Researcher: What are we starting from? The target is a RelE/ParE family toxin from the Rhizobium/Agrobacterium group, the toxin half of a bacterial toxin-antitoxin pair.
Target sequence: MPAKLFWTPKARVDVKSIYIKMREEQPRSSDRYFANIRRKVELLIEHPRLGERHPEVFRTARMLVEAPYVILYEIRPDTDDGPIDTVEIVRVVDGRRDLSALYKT
Starting binder, a 92-residue minibinder: MIEQTYNRVVENVDGEEVPVKAVARYEPGDEVATIRLTADDGGKRVELEAEVSLEGEVLRIKNLNPIEDPRVHVYDDLFDDVAEEFAEFLNQ

Predicted complex (target, then binder):
Amino acid sequence: MPAKLFWTPKARVDVKSIYIKMREEQPRSSDRYFANIRRKVELLIEHPRLGERHPEVFRTARMLVEAPYVILYEIRPDTDDGPIDTVEIVRVVDGRRDLSALYKT
Amino acid sequence: MIEQTYNRVVENVDGEEVPVKAVARYEPGDEVATIRLTADDGGKRVELEAEVSLEGEVLRIKNLNPIEDPRVHVYDDLFDDVAEEFAEFLNQ
Repeated sequence: MPAKLFWTPKARVDVKSIYIKMREEQPRSSDRYFANIRRKVELLIEHPRLGERHPEVFRTARMLVEAPYVILYEIRPDTDDGPIDTVEIVRVVDGRRDLSALYKT
Repeated sequence: MIEQTYNRVVENVDGEEVPVKAVARYEPGDEVATIRLTADDGGKRVELEAEVSLEGEVLRIKNLNPIEDPRVHVYDDLFDDVAEEFAEFLNQ
């Protein structure tokens, strides 16, 4: 059974903000960035553990890179093997920023 | 089962106005309700679903069609609007 894919509201805002900014600054490139993000998300449905664990960001974090952005996500159950029910995209952010700072305080 | 239908217009990523139908459903006894959005965006069927709290907060969103296209995230503002209105309806 393929995993169910969900997005947090914050991740949805992240992608919307990226799209708006890209259309203003680099309109001919924006479709390619979305196609690349889409392709990476498709990979996570088939391969939920493709991204490495990054517990320094938050305890259950996994990360997949689509430069310059990173896709932060979780899987449920949060295991290293066995079937996965859910992939939830938590954030899509510029990978050049300090990602651990997103969850400090 | 409690169900309400909401009709709205949302601007897509290309700046075009798209009519959207939102159906909110709540089964008494559940902790969450669902809102399903459907639209025809430039000839392509869009179908999204959110889980929402009974207080009108959007908890998580799923693309039903197209499953992996983040361009449809612009419809998410409608979930906030409908979730608040449905929560008010439930609270009377």
Where on the toxin does it sit?

Modeller: It sits across the target's helices, around R12, V15, Y19, F34, R38 and E42, and beside its strand residues K4 to W7, R76 and E88. The binder reaches them with strand 5, helix 1 and nearby loops. Every gain, loss or tie I describe is a computed estimate, not a measurement, and so are the structures.

Researcher: Take the double mutant I61M/R71Q first. I61 is in strand 5 and R71 in helix 1. What happens?

Modeller: Computed binding goes down, so the parent sequence stays. In the parent, I61 pairs backbone to backbone with the target's W7 and its side chain rests on R12, while R71 lies against Y19, close to the like-charged R23. The mutant's placement is too uncertain to read new contacts, so neither the cause nor the swap responsible can be named.

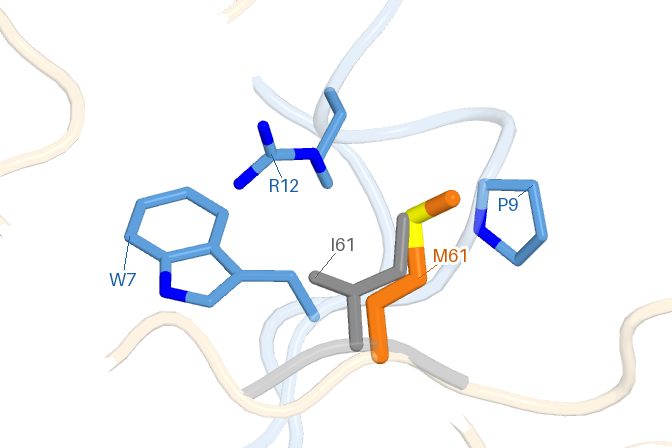
The I61M swap, with the old side chain in gray, the new one in orange and the target's W7, P9 and R12 in blue. These views use one predicted model apiece and draw its polar contacts as dashes; a bond that most other predictions lack is treated as absent in the text.

Researcher: Next is K62R, also in strand 5. Does it matter which positive residue sits there?

Modeller: This swap is expected to enhance affinity, and R62 joins the parent sequence. K62 lies against the target's F6. R62 keeps that contact, though it also comes near K4, another positive charge. Probably arginine's larger, flatter end covers the aromatic F6 better. Elsewhere, the binder's E68 gains a hydrogen bond to W7 and contact with V41.

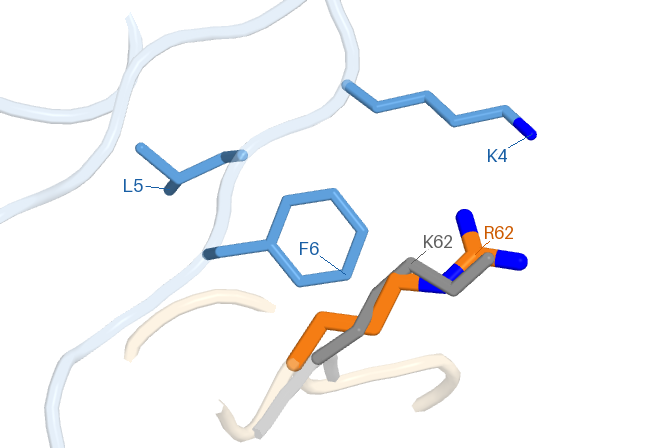
The K62R swap beside the target's K4, L5 and F6.

Researcher: Now N63Y/I67K. N63 ends strand 5, and I67 is in the loop before helix 1.

Modeller: It is expected to be a much weaker binder, so the parent sequence is kept. N63 hydrogen-bonds to the target's R12, and I67 only grazes R38 and E42. No dependable arrangement emerges for Y63 or K67. One possible reason is that tyrosine is too bulky for asparagine's place, but the two swaps can't be separated.

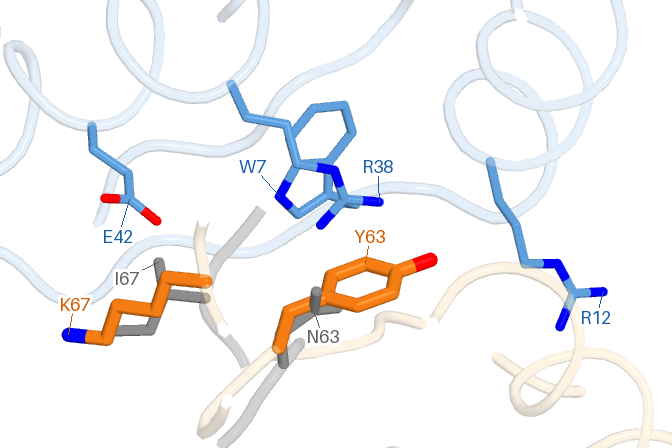
The N63Y and I67K swaps, with the target's W7, R12, R38 and E42.

Researcher: What about I61V/R71M? One swap trims a side chain, and the other removes a charge.

Modeller: Computed binding drops sharply, and the parent sequence stands. V61 keeps the backbone pairing with W7 and the contact with R12, and M71 still lies against Y19. The visible losses are elsewhere: the binder's D14 loses its salt bridge with R23, and E68 loses its contacts with W7 and V41. Those losses may explain the drop, but they don't show which swap causes it.

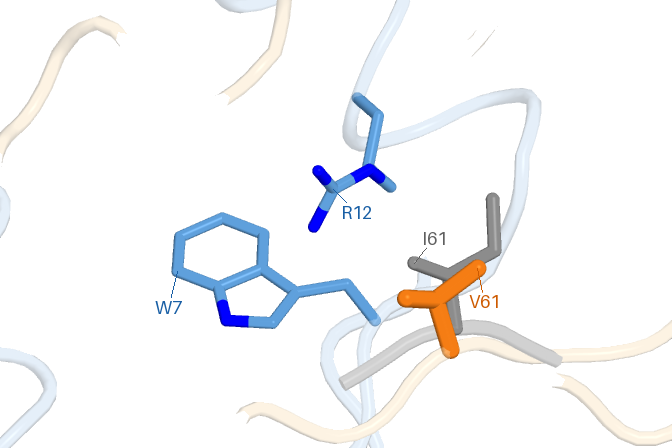
The I61V swap, with the target's W7 and R12.

Researcher: D76Q, in helix 1, replaces an acid with its neutral, slightly longer relative. How does that mutant do?

Modeller: It is expected to reduce affinity by a wide margin, so D76 remains. D76 forms a salt bridge with the target's R12 and lies against it. Glutamine has no charge to offer that arginine, which is the likely reason. Q76 itself can't be placed reliably, so its own contacts remain unknown.

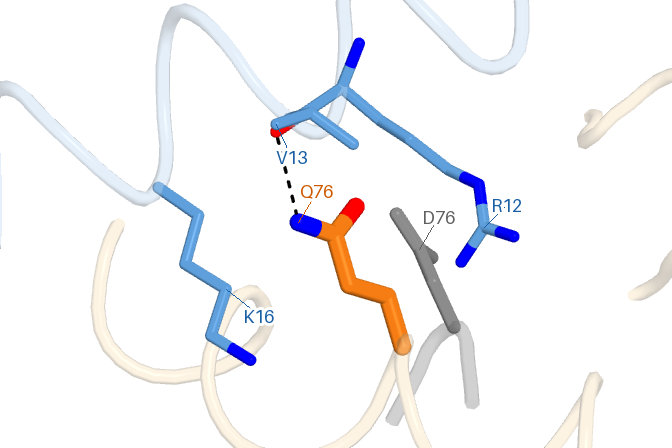
The D76Q swap near the target's R12, V13 and K16.

Researcher: Then L59M/E68I. L59 is in strand 5, and E68 is in the loop before helix 1.

Modeller: The pair is expected to be a stronger binder, and both swaps enter the parent sequence. E68 touches the target's L5, W7, R38 and V41, with hydrogen bonds to W7 and R38. I68 gives up those bonds but rests on L5, R38, V41 and E42. A greasy side chain plausibly suits L5 and V41 better than a charged one. Residue 59 makes only slight contact either way, though its share is untested. The gain comes despite losing two salt bridges, R60 to E88 and D77 to K16.

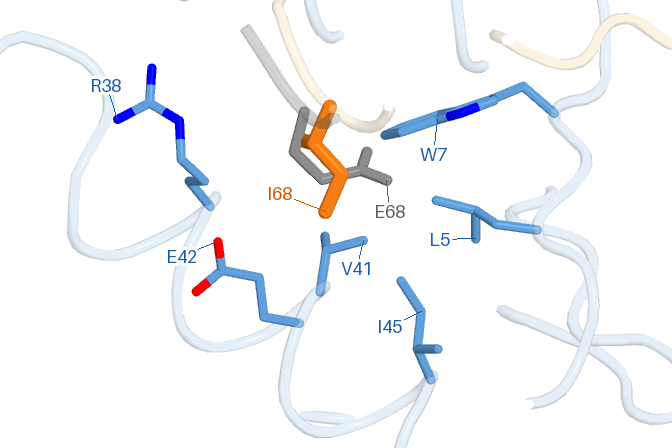
The E68I swap among the target's L5, W7, R38, V41, E42 and I45.

Researcher: Back to position 61 with I61Y alone. Does an aromatic ring help there?

Modeller: No, computed binding goes down, and I61 is retained. Y61 keeps the backbone pairing with W7, still touches R12 and adds P9. In exchange, the binder's V58 loses its contact with P9, and I68 loses its contact with E42. The larger ring may be crowding its neighbors.

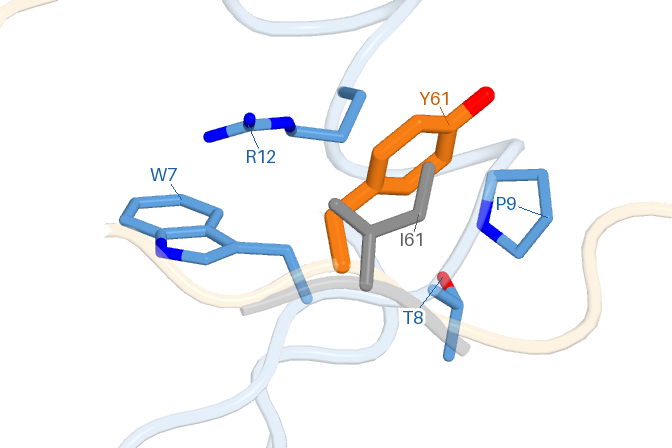
The I61Y swap, with the target's W7, T8, P9 and R12.

Researcher: R60K, in strand 5, keeps the positive charge. Is that enough?

Modeller: Apparently not: the mutant is expected to be a far weaker binder, and R60 stays. R60 lies against the target's F6 and E88, despite having the like-charged R76 nearby. K60 has no reliable position in the model. Since lysine carries the same charge, charge alone can't explain the loss; arginine's larger end group may matter.

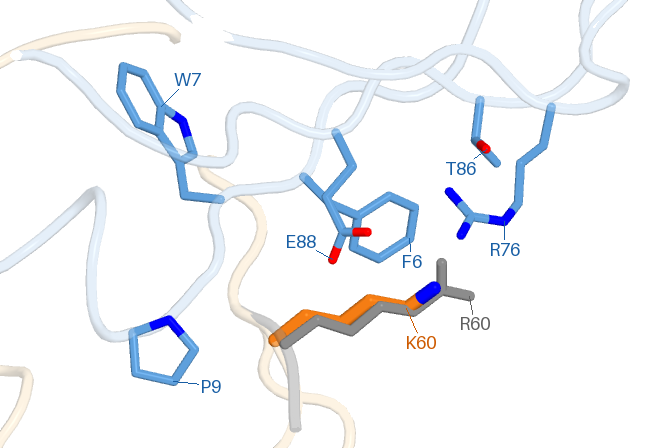
The R60K swap near the target's F6, W7, P9, R76, T86 and E88.

Researcher: And R60V/R71I, which replaces two arginines with greasy residues?

Modeller: Computed binding falls heavily, leaving the parent sequence unchanged. R60 touches F6 and E88, and R71 lies against Y19 near R23. Neither new side chain can be placed with any certainty. Valine is short and uncharged, so it likely can't do R60's job beside E88, but the part played by R71I stays open.

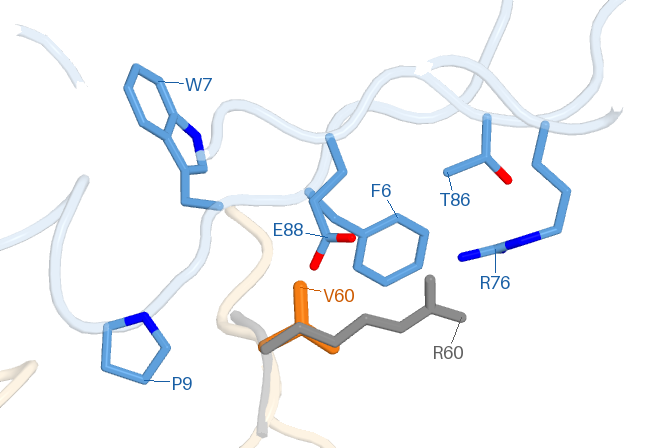
The R60V swap, with the mutant laid onto the earlier design's pose, near the target's F6, W7, P9, R76, T86 and E88.

Researcher: M59L/I68F puts leucine back at 59 and a ring at 68. What do the predictions say?

Modeller: The pair is expected to enhance affinity, and the parent sequence now carries L59 and F68. I68 rests on L5, R38, V41 and E42, whereas F68 reaches W7, V15, F34, I37 and R38. A large aromatic side chain probably fits this mostly greasy, partly aromatic surface well. Residue 59 again makes only slight contact, but the swaps aren't tested apart. Elsewhere, R60 regains its salt bridge with E88, and I67 now touches I45.

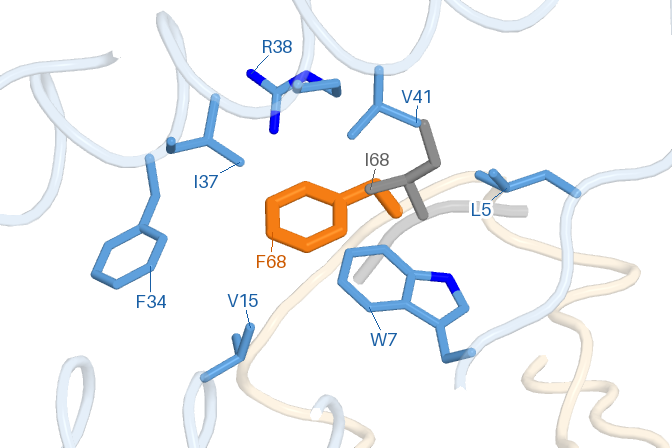
The I68F swap among the target's L5, W7, V15, F34, I37, R38 and V41.

Researcher: How about I61V/H73D? H73 is in helix 1.

Modeller: It is expected to be a much weaker binder, so neither swap is kept. V61 again preserves the contacts with W7 and R12. H73 hydrogen-bonds to R12's backbone and covers R12, V15 and K16; D73 has only a salt bridge with R12. The smaller aspartate likely gives up too much surface for that one attraction, although I61V may contribute too.

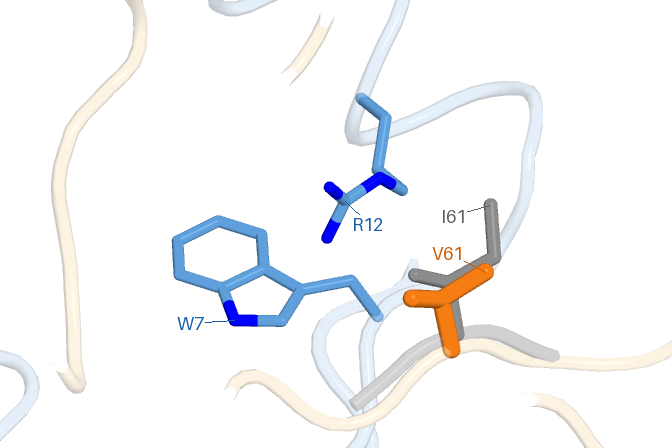
The I61V swap, shown with the target's W7 and R12.

Researcher: I67A trims a loop side chain to almost nothing. Is that tolerated?

Modeller: Not well: computed binding goes down, and I67 is kept. I67 rests on the target's I45, while A67 has no lasting contact with the target. The simplest reading is that alanine is too small to cover that greasy residue.

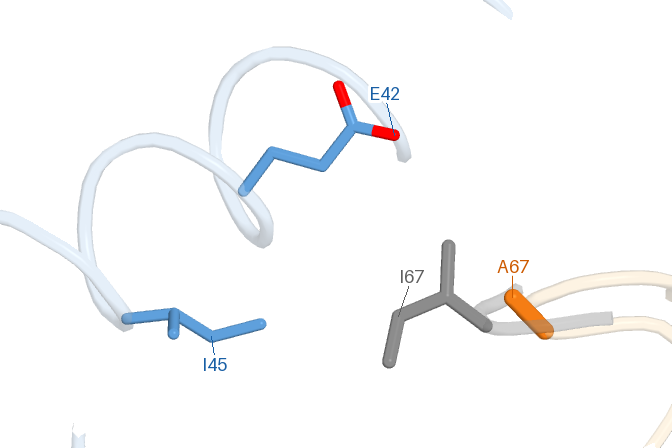
The I67A swap, with the target's E42 and I45.

Researcher: V13L adds a little bulk in a loop at the other edge. What changes?

Modeller: Computed binding is essentially unchanged, so the parent sequence keeps V13. V13 contacts the target's R23 and forms a backbone hydrogen bond to it; L13 lies against Y19 instead. Elsewhere, E51 gains F6 and P70 gains V15, but I67 loses I45. The gains and losses may simply cancel.

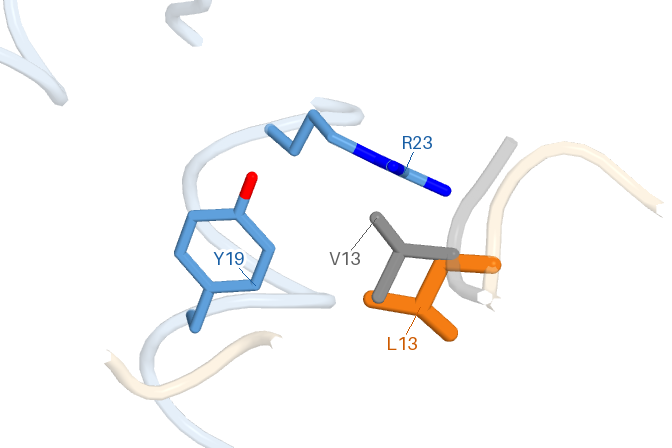
The V13L swap beside the target's Y19 and R23.

Researcher: F68D swaps the ring for a small acid, with R38 close by. Could the opposite charge make up for it?

Modeller: It doesn't seem to: the mutant is expected to reduce affinity severely, and F68 stays. F68 covers W7, V15, F34, I37 and R38, whereas D68 only grazes R38. A small charged side chain is a poor match for greasy neighbors. I67 also loses I45, and H73 loses its hydrogen bond to R12.

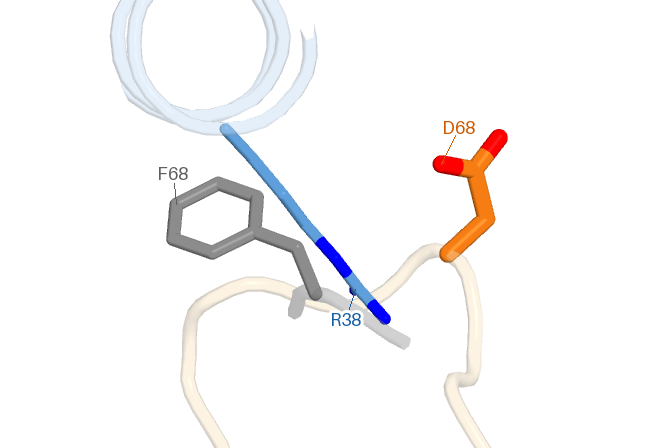
The F68D swap near the target's R38, with the old binder laid onto the new pose.

Researcher: R62W/F68E changes both of those positions at once. Where does it land?

Modeller: Far below the parent sequence in computed binding, so both swaps are dropped. R62 lies along K4, L5 and F6, and F68 covers its greasy patch. Neither W62 nor E68 settles into a trustworthy position. Putting an acid back among greasy residues probably hurts, as with F68D, but the effect of W62 can't be singled out.

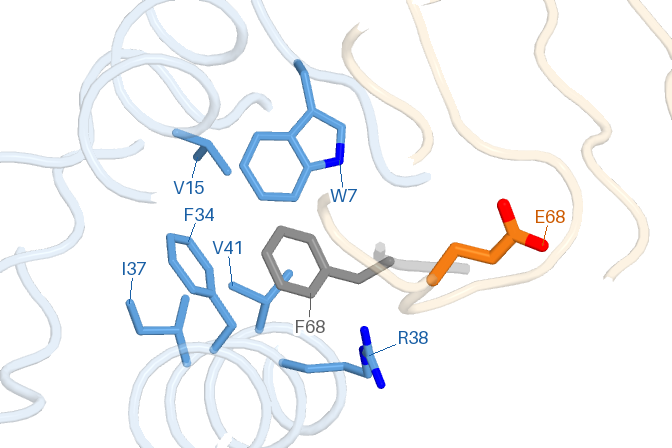
The F68E swap, with the target's W7, V15, F34, I37, R38 and V41.

Researcher: And F68I/H73W, with a smaller side chain at 68 and a larger one at 73?

Modeller: This mutant is expected to be a far weaker binder, and the parent sequence holds. I68 touches L5, F34, R38 and V41, but no longer W7, V15 or I37. W73 covers W7, R12, V15 and K16, yet the histidine's hydrogen bond to R12 is gone, as is I67's contact with I45. Isoleucine's smaller size may be part of it, but the contacts don't fully explain so large a drop, or divide it between the swaps.

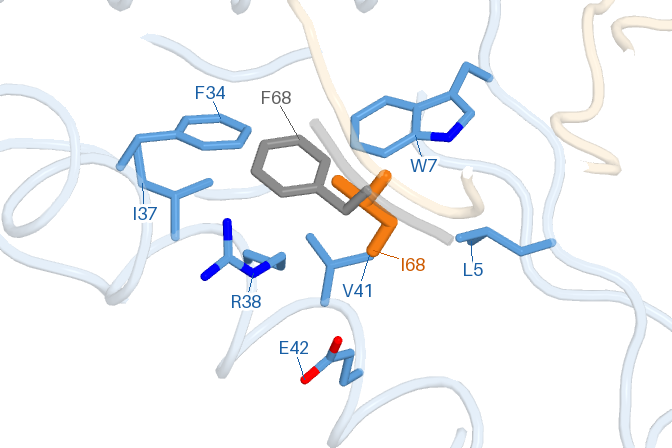
The F68I swap among the target's L5, W7, F34, I37, R38, V41 and E42.

Researcher: So which sequence comes out best, and what does it teach us?

Modeller: The best is the parent sequence carrying K62R and E68F, with leucine back at 59. It is expected to be a far stronger binder than the starting design.
Final design: MIEQTYNRVVENVDGEEVPVKAVARYEPGDEVATIRLTADDGGKRVELEAEVSLEGEVLRIRNLNPIFDPRVHVYDDLFDDVAEEFAEFLNQ

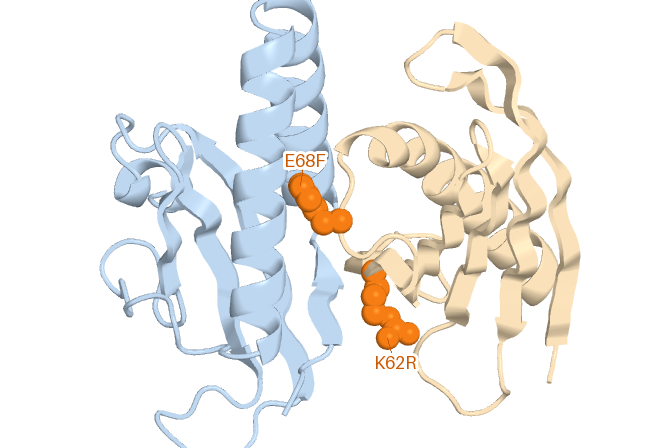
The whole complex, with the target in pale blue, the binder in pale orange and the side chains that differ from the start as orange spheres.

Researcher: What does this target want from a binder, then?

Modeller: The predictions favor a large, greasy, preferably aromatic side chain at 68, facing W7, V15, F34 and I37; aspartate there is costly even as a single swap. They favor arginine at 60, near F6 and E88, where lysine falls well short, and arginine over lysine at 62, along K4, L5 and F6. Position 76 wants an acid to pair with R12, and 67 wants a greasy side chain big enough to reach I45. At 61, isoleucine is predicted to beat tyrosine; valine and methionine appear only in losing pairs, so their own effects are unclear. The same doubt covers N63, R71 and H73: keeping them is the cautious choice. Position 13 accepts valine or leucine equally. Above all, the predictions advise against putting acids into the greasy patch at 68, removing the charge that faces R12, or trimming the side chain that covers I45.